Antibody replacements against the putative monooxygenase ydhR

A helix phenylalanine lies at the heart of this site on the putative monooxygenase ydhR, touched by both the heavy chain (HC) and light chain (LC) of an antibody Fv. Every structure and binding effect here is computed, and nothing is measured.

Target sequence: MPVLLQVDFKSEGPFGQEMSEAYADLAKSINGEPGFLWKIWTENEETQEAGGIYLFDTRQHAEDYLTMHTARLESFGITGIRGRIFDVNGPLTEMTSGPVK

Starting Fv: VH: QVQLVQSGAEVKKPGSSVKVSCKASGGTFSIGFFSWVRQAPGQGLEYLGYIRPRDGDTRYNQKFKGRVTITADKSTSTAYMELSSLRSEDTAVYYCARLILDMNTFSLIDYWGQGTMVTVSS VL: DVVMTQSPLSLPVTLGQPASISCRSSQSLDERVARETLYWFQQRPGQSPRRLIYKASTLDSGVPDRFSGSGSGTDFTLKISRVEAEDVGVYYCMQLDKGLMTFGQGTKLEIK

Modelled complex:
Amino acid sequence: MPVLLQVDFKSEGPFGQEMSEAYADLAKSINGEPGFLWKIWTENEETQEAGGIYLFDTRQHAEDYLTMHTARLESFGITGIRGRIFDVNGPLTEMTSGPVK
Amino acid sequence: QVQLVQSGAEVKKPGSSVKVSCKASGGTFSIGFFSWVRQAPGQGLEYLGYIRPRDGDTRYNQKFKGRVTITADKSTSTAYMELSSLRSEDTAVYYCARLILDMNTFSLIDYWGQGTMVTVSS
Amino acid sequence: DVVMTQSPLSLPVTLGQPASISCRSSQSLDERVARETLYWFQQRPGQSPRRLIYKASTLDSGVPDRFSGSGSGTDFTLKISRVEAEDVGVYYCMQLDKGLMTFGQGTKLEIK
Repeated sequence: MPVLLQVDFKSEGPFGQEMSEAYADLAKSINGEPGFLWKIWTENEETQEAGGIYLFDTRQHAEDYLTMHTARLESFGITGIRGRIFDVNGPLTEMTSGPVK
Repeated sequence: QVQLVQSGAEVKKPGSSVKVSCKASGGTFSIGFFSWVRQAPGQGLEYLGYIRPRDGDTRYNQKFKGRVTITADKSTSTAYMELSSLRSEDTAVYYCARLILDMNTFSLIDYWGQGTMVTVSS
Repeated sequence: DVVMTQSPLSLPVTLGQPASISCRSSQSLDERVARETLYWFQQRPGQSPRRLIYKASTLDSGVPDRFSGSGSGTDFTLKISRVEAEDVGVYYCMQLDKGLMTFGQGTKLEIK
């Protein structure tokens, strides 16, 4: 049963096109994380926040990634880190054309 | 490129205060951390704390028991470190360092000022 | 507070011989995070510190390949395969702790 991970944190940027260019290597590396299915990259320049919405194949893989990524962000002095794991309601998500795999 | 220029050497008496400046040029001042590190003669590097200019967040080495204050002035692109109640053991070279996190690789880019000698003697 | 412990603190070495410096962190981190936050600095006499190695094992630009870094968990090592006269100085390990630079005590390398 896939699970959804939401992460956001305070970010100095870059945002927009500059973010897309600057983070290409990180984006490629995330494809190698255990159980990773996809990520929607999120940003809000007005509130100075960045993060993502991730789909993982299992809760354990999502928890492992969240634990590692939170520790990493904290070590580099990132604040305002919010990480939440949710089950996906498959039928409702499919009715609204949401990605479930 | 990014450069950090610190204020000149100071000679102080015990019990007084010193405020060292660190003017940044190049890059965007509000990005990253401004950290302060000192080095007593013949001794190792010792961190004092940092400020993040974007939101004013600060964190200090507890050893200094509130004697250190780190500030930043965005309008002049300058970070400051003030150390109060000076003692002879505070005699050291004080460095500012600017740390910029590269989120793509999770590594820090560090830039160092030239150092400021502070001598505390009667 | 995180404490970084270096050994030895004084390292006299004959020119051309290897040198090894160890560093132990008091904090327990995920293996990937531990390496990503671990740095080595070189400070030559009269100069500001210079980054030598970042992410535990990656050489900074312009650093000779006789330098290497290794380690994981809480234990890290800097090695110089053949010490040259220009290597004289003090070497620091550093690990980030919530944005703070946490340095070891330093290892003074001298030519004997």

Numbering is sequential along each chain, rather than by an antibody scheme, and residues without HC or LC belong to the target. HC CDR3 reaches among the helix residues Tyr23, Leu26, Arg72 and Phe76. The LC loops cover the helix from Met68 to Phe76, while HC CDR1 and CDR2 meet the loop residues Glu12, Gly77 and Thr79.

Round 1 changes HC isoleucine 31 to arginine, in CDR1, where the isoleucine rests against Glu12. Predicted binding is stronger, and this becomes the running best. The arginine only grazes Glu12, so direct contacts do not explain the gain, though attraction between opposite charges may.

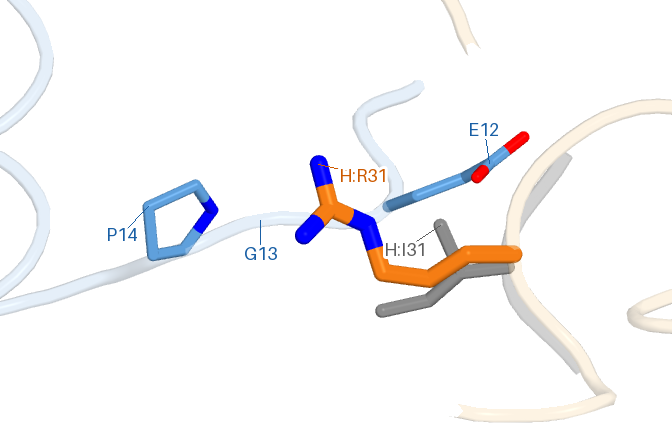
HC isoleucine 31 to arginine near Glu12 and Pro14, with the old side chain gray, the new one orange and target residues blue. These views use one predicted model apiece and draw its polar contacts as dashes; the text goes by what most predictions agree on, which may be fewer bonds.

Round 2 changes HC phenylalanine 33 to tyrosine, asparagine 104 to aspartate and phenylalanine 106 to leucine. HC Phe33 touches Gly77. In CDR3, HC Asn104 hydrogen-bonds to Asp25 and the backbone of Ala22, Asp25 and Leu26, while HC Phe106 lies against Leu26, His69, Arg72 and Phe76. Predicted affinity falls sharply, and the set is dropped. The aspartate puts negative charge beside Asp25, the leucine misses His69 and Phe76, and the tyrosine makes little contact. Repulsion and lost packing may both contribute.

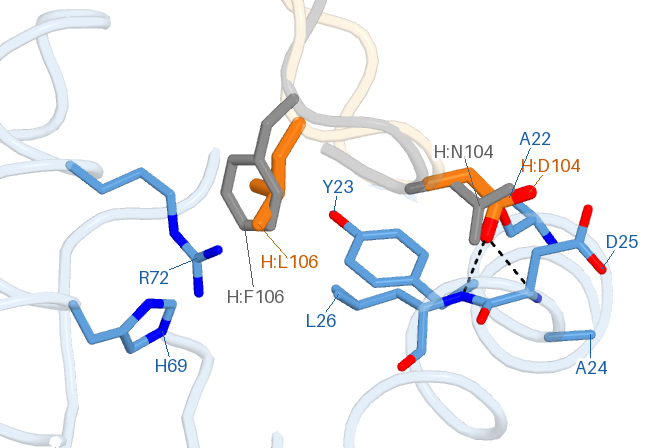
HC asparagine 104 to aspartate and phenylalanine 106 to leucine, with Ala22, Asp25, Leu26, His69 and Arg72.

Round 3 changes HC phenylalanine 106 to tryptophan, in that same pocket, and LC leucine 29 to arginine, where the CDR1 leucine skims Ser75. Predicted affinity rises, and both replacements carry forward. The tryptophan keeps the old ring's partners and adds Leu73, which HC Met103 releases, and the arginine hydrogen-bonds to Ser75. A fuller pocket, the new bond or both could account for the gain.

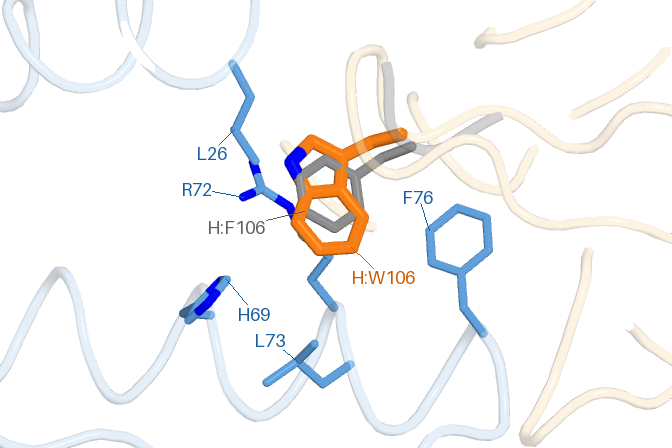
HC phenylalanine 106 to tryptophan among Leu26, His69, Arg72, Leu73 and Phe76.

Round 4 changes HC arginine 31 to tyrosine, LC arginine 29 to leucine and LC glutamate 36 to arginine. In the running best, HC Arg31 now forms a salt bridge with Glu12, LC Arg29 bonds to Ser75, and LC Glu36, in CDR1, pairs with Arg72 and touches Phe76. Predicted binding is much weaker, and nothing is kept. The variant cannot be placed reliably on the target, so its contacts are unknown. Loss of charge complementarity is a plausible cause.

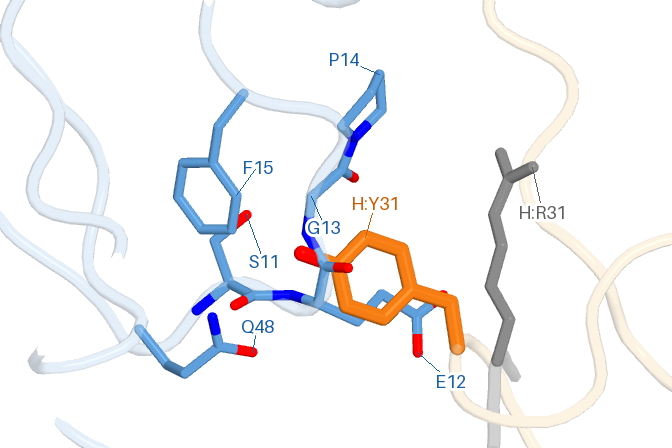
HC arginine 31 to tyrosine near Glu12, Pro14 and Gln48, with the variant laid onto the earlier design's pose.

Round 5 changes LC lysine 98 to tyrosine, in CDR3, where the lysine's backbone hydrogen-bonds to that of Ser75. Predicted affinity is about the same, and lysine stays. The tyrosine keeps the bond and also leans on Glu74, suggesting that the main chain matters more here than the side chain.

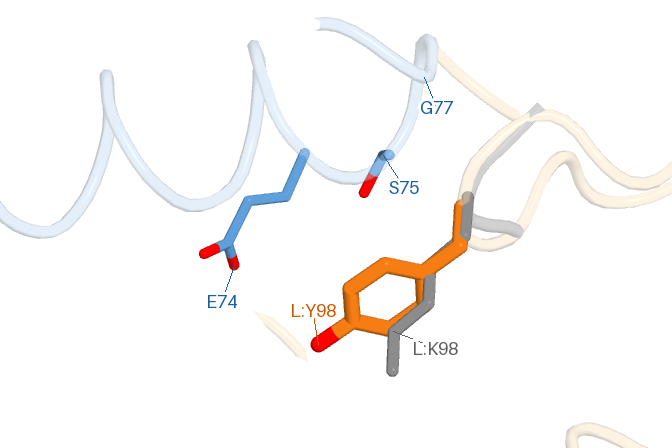
LC lysine 98 to tyrosine beside Glu74, Ser75 and Gly77.

Round 6 changes HC methionine 103 to phenylalanine and LC glutamate 36 to aspartate. The CDR3 methionine nestles against Phe9 and Tyr23, and the glutamate meets Arg72 and Phe76. The pair gives weaker predicted binding and is set aside. The ring trades Phe9 for Ile78, and the aspartate keeps the salt bridge but loses Phe76. HC Arg31 also loses its salt bridge. Methionine's flexibility or glutamate's reach may fit better.

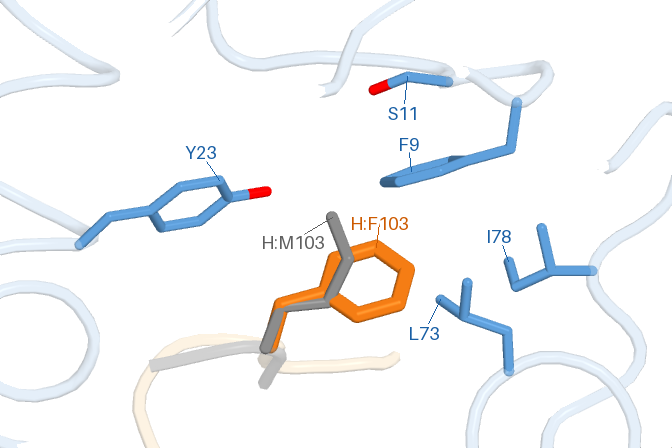
HC methionine 103 to phenylalanine among Phe9, Tyr23, Leu73 and Ile78.

Round 7 changes HC arginine 31 to asparagine and HC asparagine 104 to threonine, replacing the partners of Glu12 and of the helix around Asp25. Predicted affinity falls steeply, so the running best stands. HC Asn31 offers Glu12 a hydrogen bond in place of a salt bridge, and HC Thr104 merely brushes Ala22. The short, branched threonine probably cannot reproduce the amide's hydrogen bonds, though its effect is not isolated.

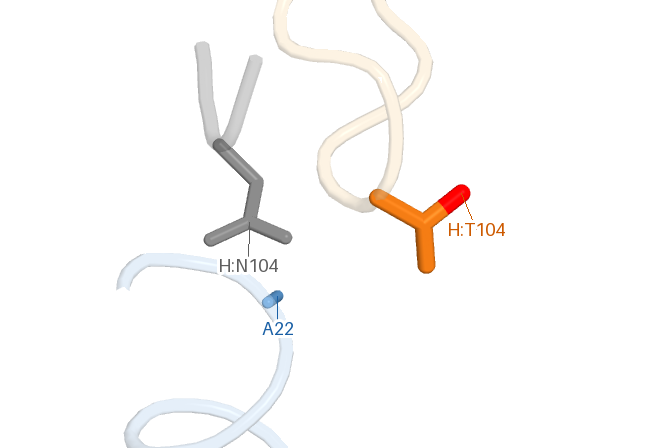
HC asparagine 104 to threonine beside Ala22, with the old binder laid onto the new pose.

Round 8 changes HC phenylalanine 33 to tyrosine, LC arginine 32 to leucine and LC aspartate 97 to phenylalanine. HC Phe33 covers Gly77, and LC Asp97 grazes Ser75. LC Arg32 pairs with Glu33 and touches Met68, close to the like-charged Arg72. Predicted binding is weaker, and none carries forward. The leucine retains only Met68, and both new rings make faint contact. Losing the salt bridge or the Gly77 packing may outweigh any relief from repulsion.

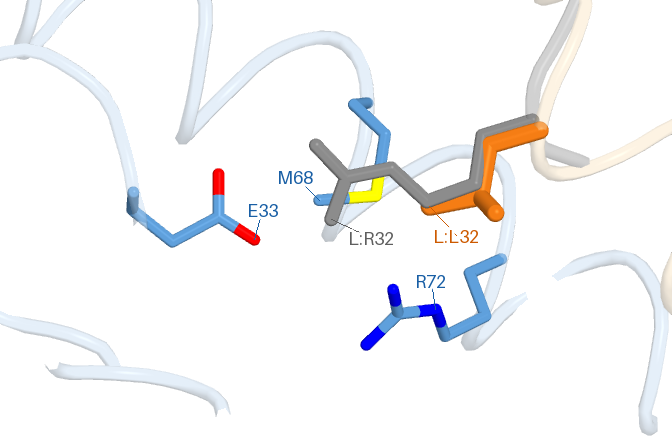
LC arginine 32 to leucine near Glu33, Met68 and Arg72.

Round 9 changes HC arginine 54 to tyrosine, in CDR2, and HC leucine 108 to aspartate, in CDR3. The old residues touch Glu12 and Phe76, respectively. Predicted affinity falls, and both are discarded. The tyrosine spreads over Ser11, Glu12 and Gln48, while HC Arg31 switches its salt bridge to Glu18 and HC Leu101 loses Ile78. The aspartate sits against Phe76, where a charge may shed water without finding a polar partner.

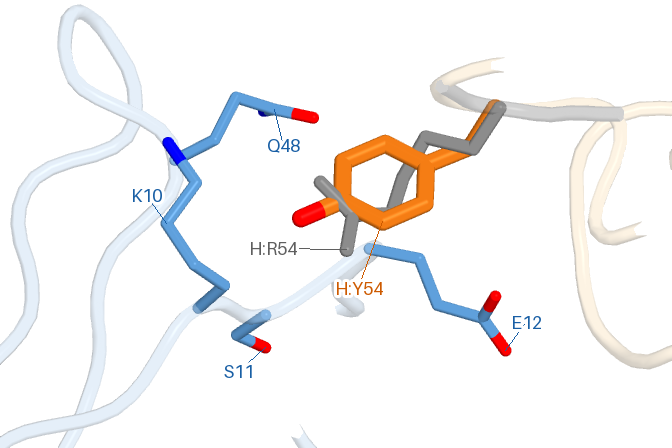
HC arginine 54 to tyrosine beside Lys10, Ser11, Glu12 and Gln48.

Round 10 changes HC asparagine 104 to serine and HC tryptophan 106 to leucine. The asparagine bonds to the helix around Asp25, and the tryptophan fills the pocket between Leu26 and Phe76. With far weaker predicted binding, the variant is dropped. The serine reaches only Ala22 and the leucine only Leu26, so the smaller side chains probably leave HC CDR3 poorly anchored.

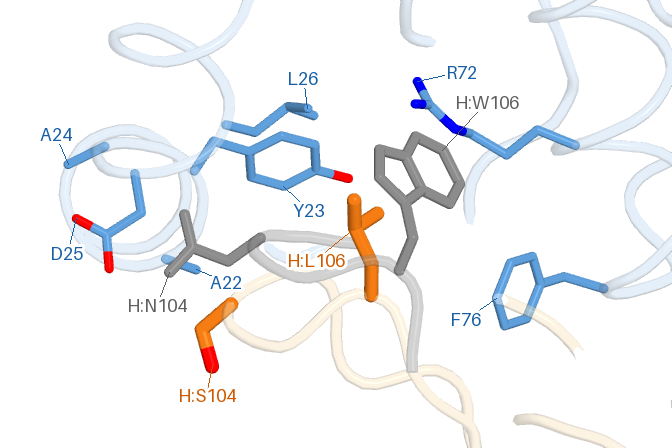
HC asparagine 104 to serine and tryptophan 106 to leucine, with Ala22, Asp25, Leu26, Arg72 and Phe76.

Round 11 changes HC glycine 32 to leucine, LC glutamate 36 to valine and LC lysine 98 to arginine. The glycine and lysine bond through their backbones to Glu12 and Ser75, respectively, and the glutamate pairs with Arg72. Predicted binding is weaker, leaving the running best in place. Both backbone bonds survive. The valine touches Arg72 and Phe76 but cannot form a salt bridge, a likely though unisolated cost.

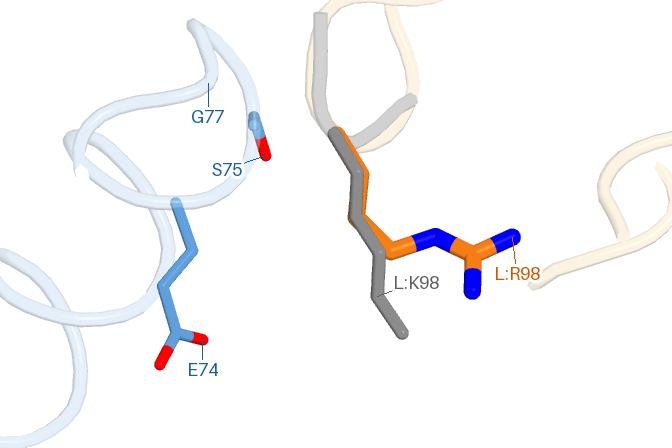
LC lysine 98 to arginine beside Glu74, Ser75 and Gly77.

Round 12 changes LC glutamate 36 to arginine alone, at its contact with Arg72 and Phe76. Predicted affinity falls sharply, and glutamate stays. Positive charge now faces Arg72, and elsewhere HC Arg31 loses its salt bridge and LC Val33 leaves Met68. This replacement is enough for a large loss, probably because attraction becomes repulsion.

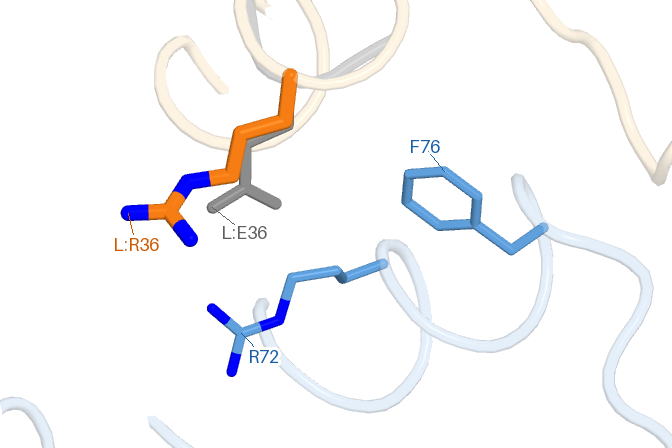
LC glutamate 36 to arginine beside Arg72 and Phe76.

Round 13 changes HC arginine 52 to lysine and aspartate 57 to glutamate, both in CDR2, and LC leucine 38 to phenylalanine. The arginine bonds to the Gly77 backbone, and the others have no lasting target contact. Predicted binding is stronger, and all three join the running best. The lysine keeps the bond, the glutamate hydrogen-bonds to Thr79, and LC Phe38 still lacks a consistent contact. HC Asp55 gains a salt bridge with Lys10 as HC Arg31 loses its own. Better engagement of HC CDR2 may explain the gain, though no single replacement can be credited.

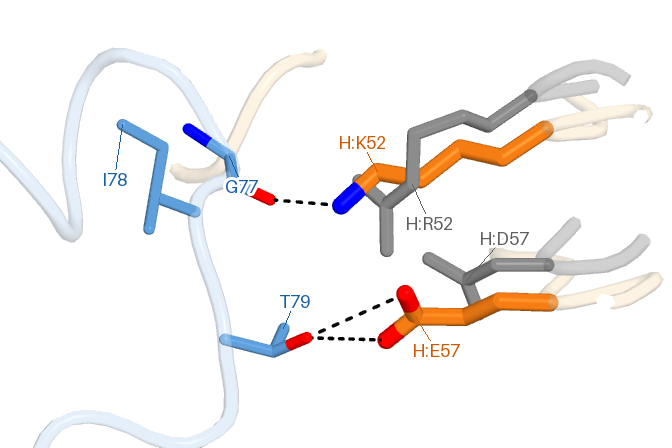
HC arginine 52 to lysine and aspartate 57 to glutamate along Gly77, Ile78 and Thr79.

Round 14 changes HC tyrosine 50 to glycine, LC arginine 32 to lysine and LC glutamate 36 to glycine. The tyrosine skims Gly77, the arginine pairs with Glu33, and the glutamate pairs with Arg72. Predicted affinity falls a long way, and the set is rejected. The lysine preserves its salt bridge, but the Arg72 pairing disappears, as do HC contacts with Lys10 and Thr79. The glycines may also loosen their loops.

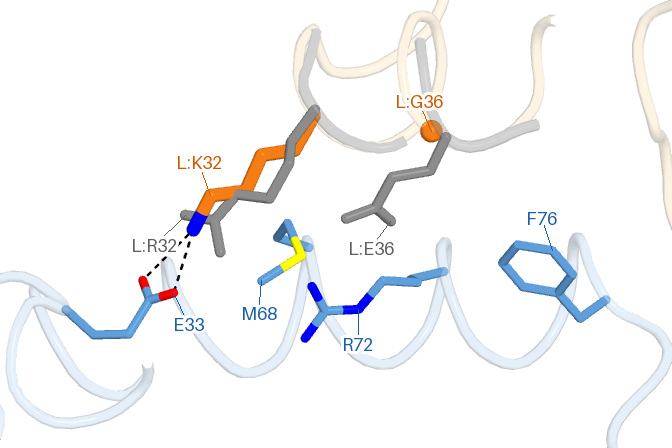
LC arginine 32 to lysine and glutamate 36 to glycine, with Glu33, Met68, Arg72 and Phe76.

Round 15 changes LC glutamate 36 to phenylalanine and LC threonine 37 to tryptophan. Both old residues touch Phe76, and the glutamate also holds Arg72. Predicted binding is much weaker, so neither is kept. Both rings press against Arg72, and the tryptophan bonds to its backbone and covers Ser75 and Phe76. The extra packing apparently cannot repay the lost salt bridge and the HC contacts with Lys10 and Thr79, which vanish again.

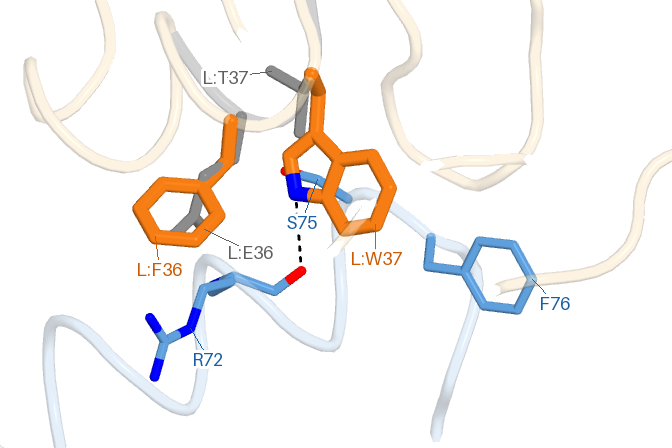
LC glutamate 36 to phenylalanine and threonine 37 to tryptophan near Arg72, Ser75 and Phe76.

Round 16 changes LC aspartate 97 to asparagine, at a CDR3 position that just brushes Ser75. Predicted affinity holds roughly level, and aspartate stays. The asparagine's contact is just as faint, so the charge here seems to matter little.

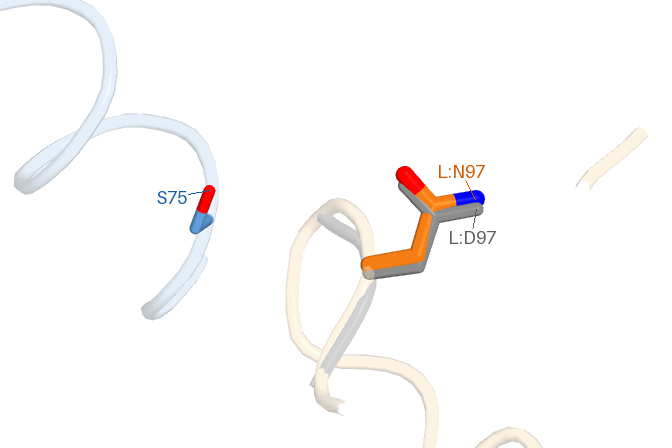
LC aspartate 97 to asparagine beside Ser75.

Round 17 changes LC leucine 96 to isoleucine, where CDR3 rests on Phe76. Predicted binding is essentially unchanged, and leucine is retained. The isoleucine still meets Phe76, suggesting that either hydrophobic shape serves, although the Lys10 salt bridge and the packing against Thr79 are lost.

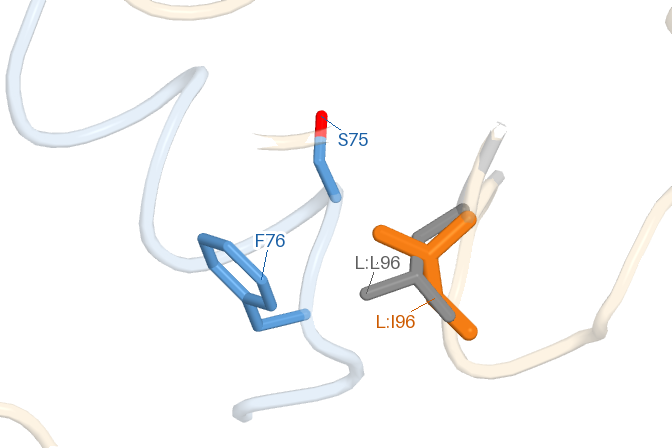
LC leucine 96 to isoleucine beside Ser75 and Phe76.

The overall best is the round 13 design, with a confidently modelled interface and far stronger predicted binding than the start. It carries HC Arg31, Lys52, Glu57 and Trp106, together with LC Arg29 and Phe38.

Final Fv: VH: QVQLVQSGAEVKKPGSSVKVSCKASGGTFSRGFFSWVRQAPGQGLEYLGYIKPRDGETRYNQKFKGRVTITADKSTSTAYMELSSLRSEDTAVYYCARLILDMNTWSLIDYWGQGTMVTVSS VL: DVVMTQSPLSLPVTLGQPASISCRSSQSRDERVARETFYWFQQRPGQSPRRLIYKASTLDSGVPDRFSGSGSGTDFTLKISRVEAEDVGVYYCMQLDKGLMTFGQGTKLEIK

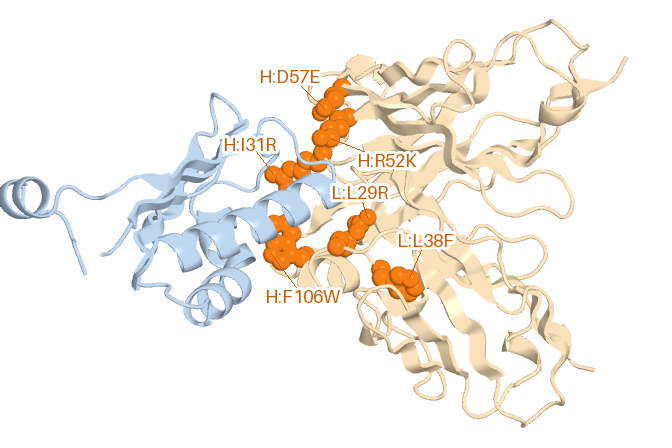
The whole final complex, with the target pale blue, the binder pale orange and side chains that differ from the start as orange spheres.

The predictions favor a hydrophobic core bordered by matched polar groups. The core takes a large aromatic at HC 106, methionine at HC 103 against Phe9 and Tyr23, and nonpolar side chains at HC 101 and LC 96 around Phe76. Asparagine at HC 104 suits the helix backbone near Asp25, although the evidence at HC 103, 104 and 106 comes from combined replacements. The clearest preference is glutamate at LC 36 facing Arg72, since every variant replacing it has weaker predicted binding. At the rim, the favored design has arginine at HC 31 near Glu12, a positive LC 32 for Glu33, an acidic HC 55 for Lys10, and hydrogen-bonding side chains at LC 29, HC 52 and HC 57 for Ser75, Gly77 and Thr79. LC 96 to 98 tolerate the single replacements tried.

Above all, the predictions disfavor positive charge at LC 36. Less directly, they argue against smaller side chains at HC 104 and 106, new acids at HC 104 or 108, and trading the Arg72 salt bridge for bulk.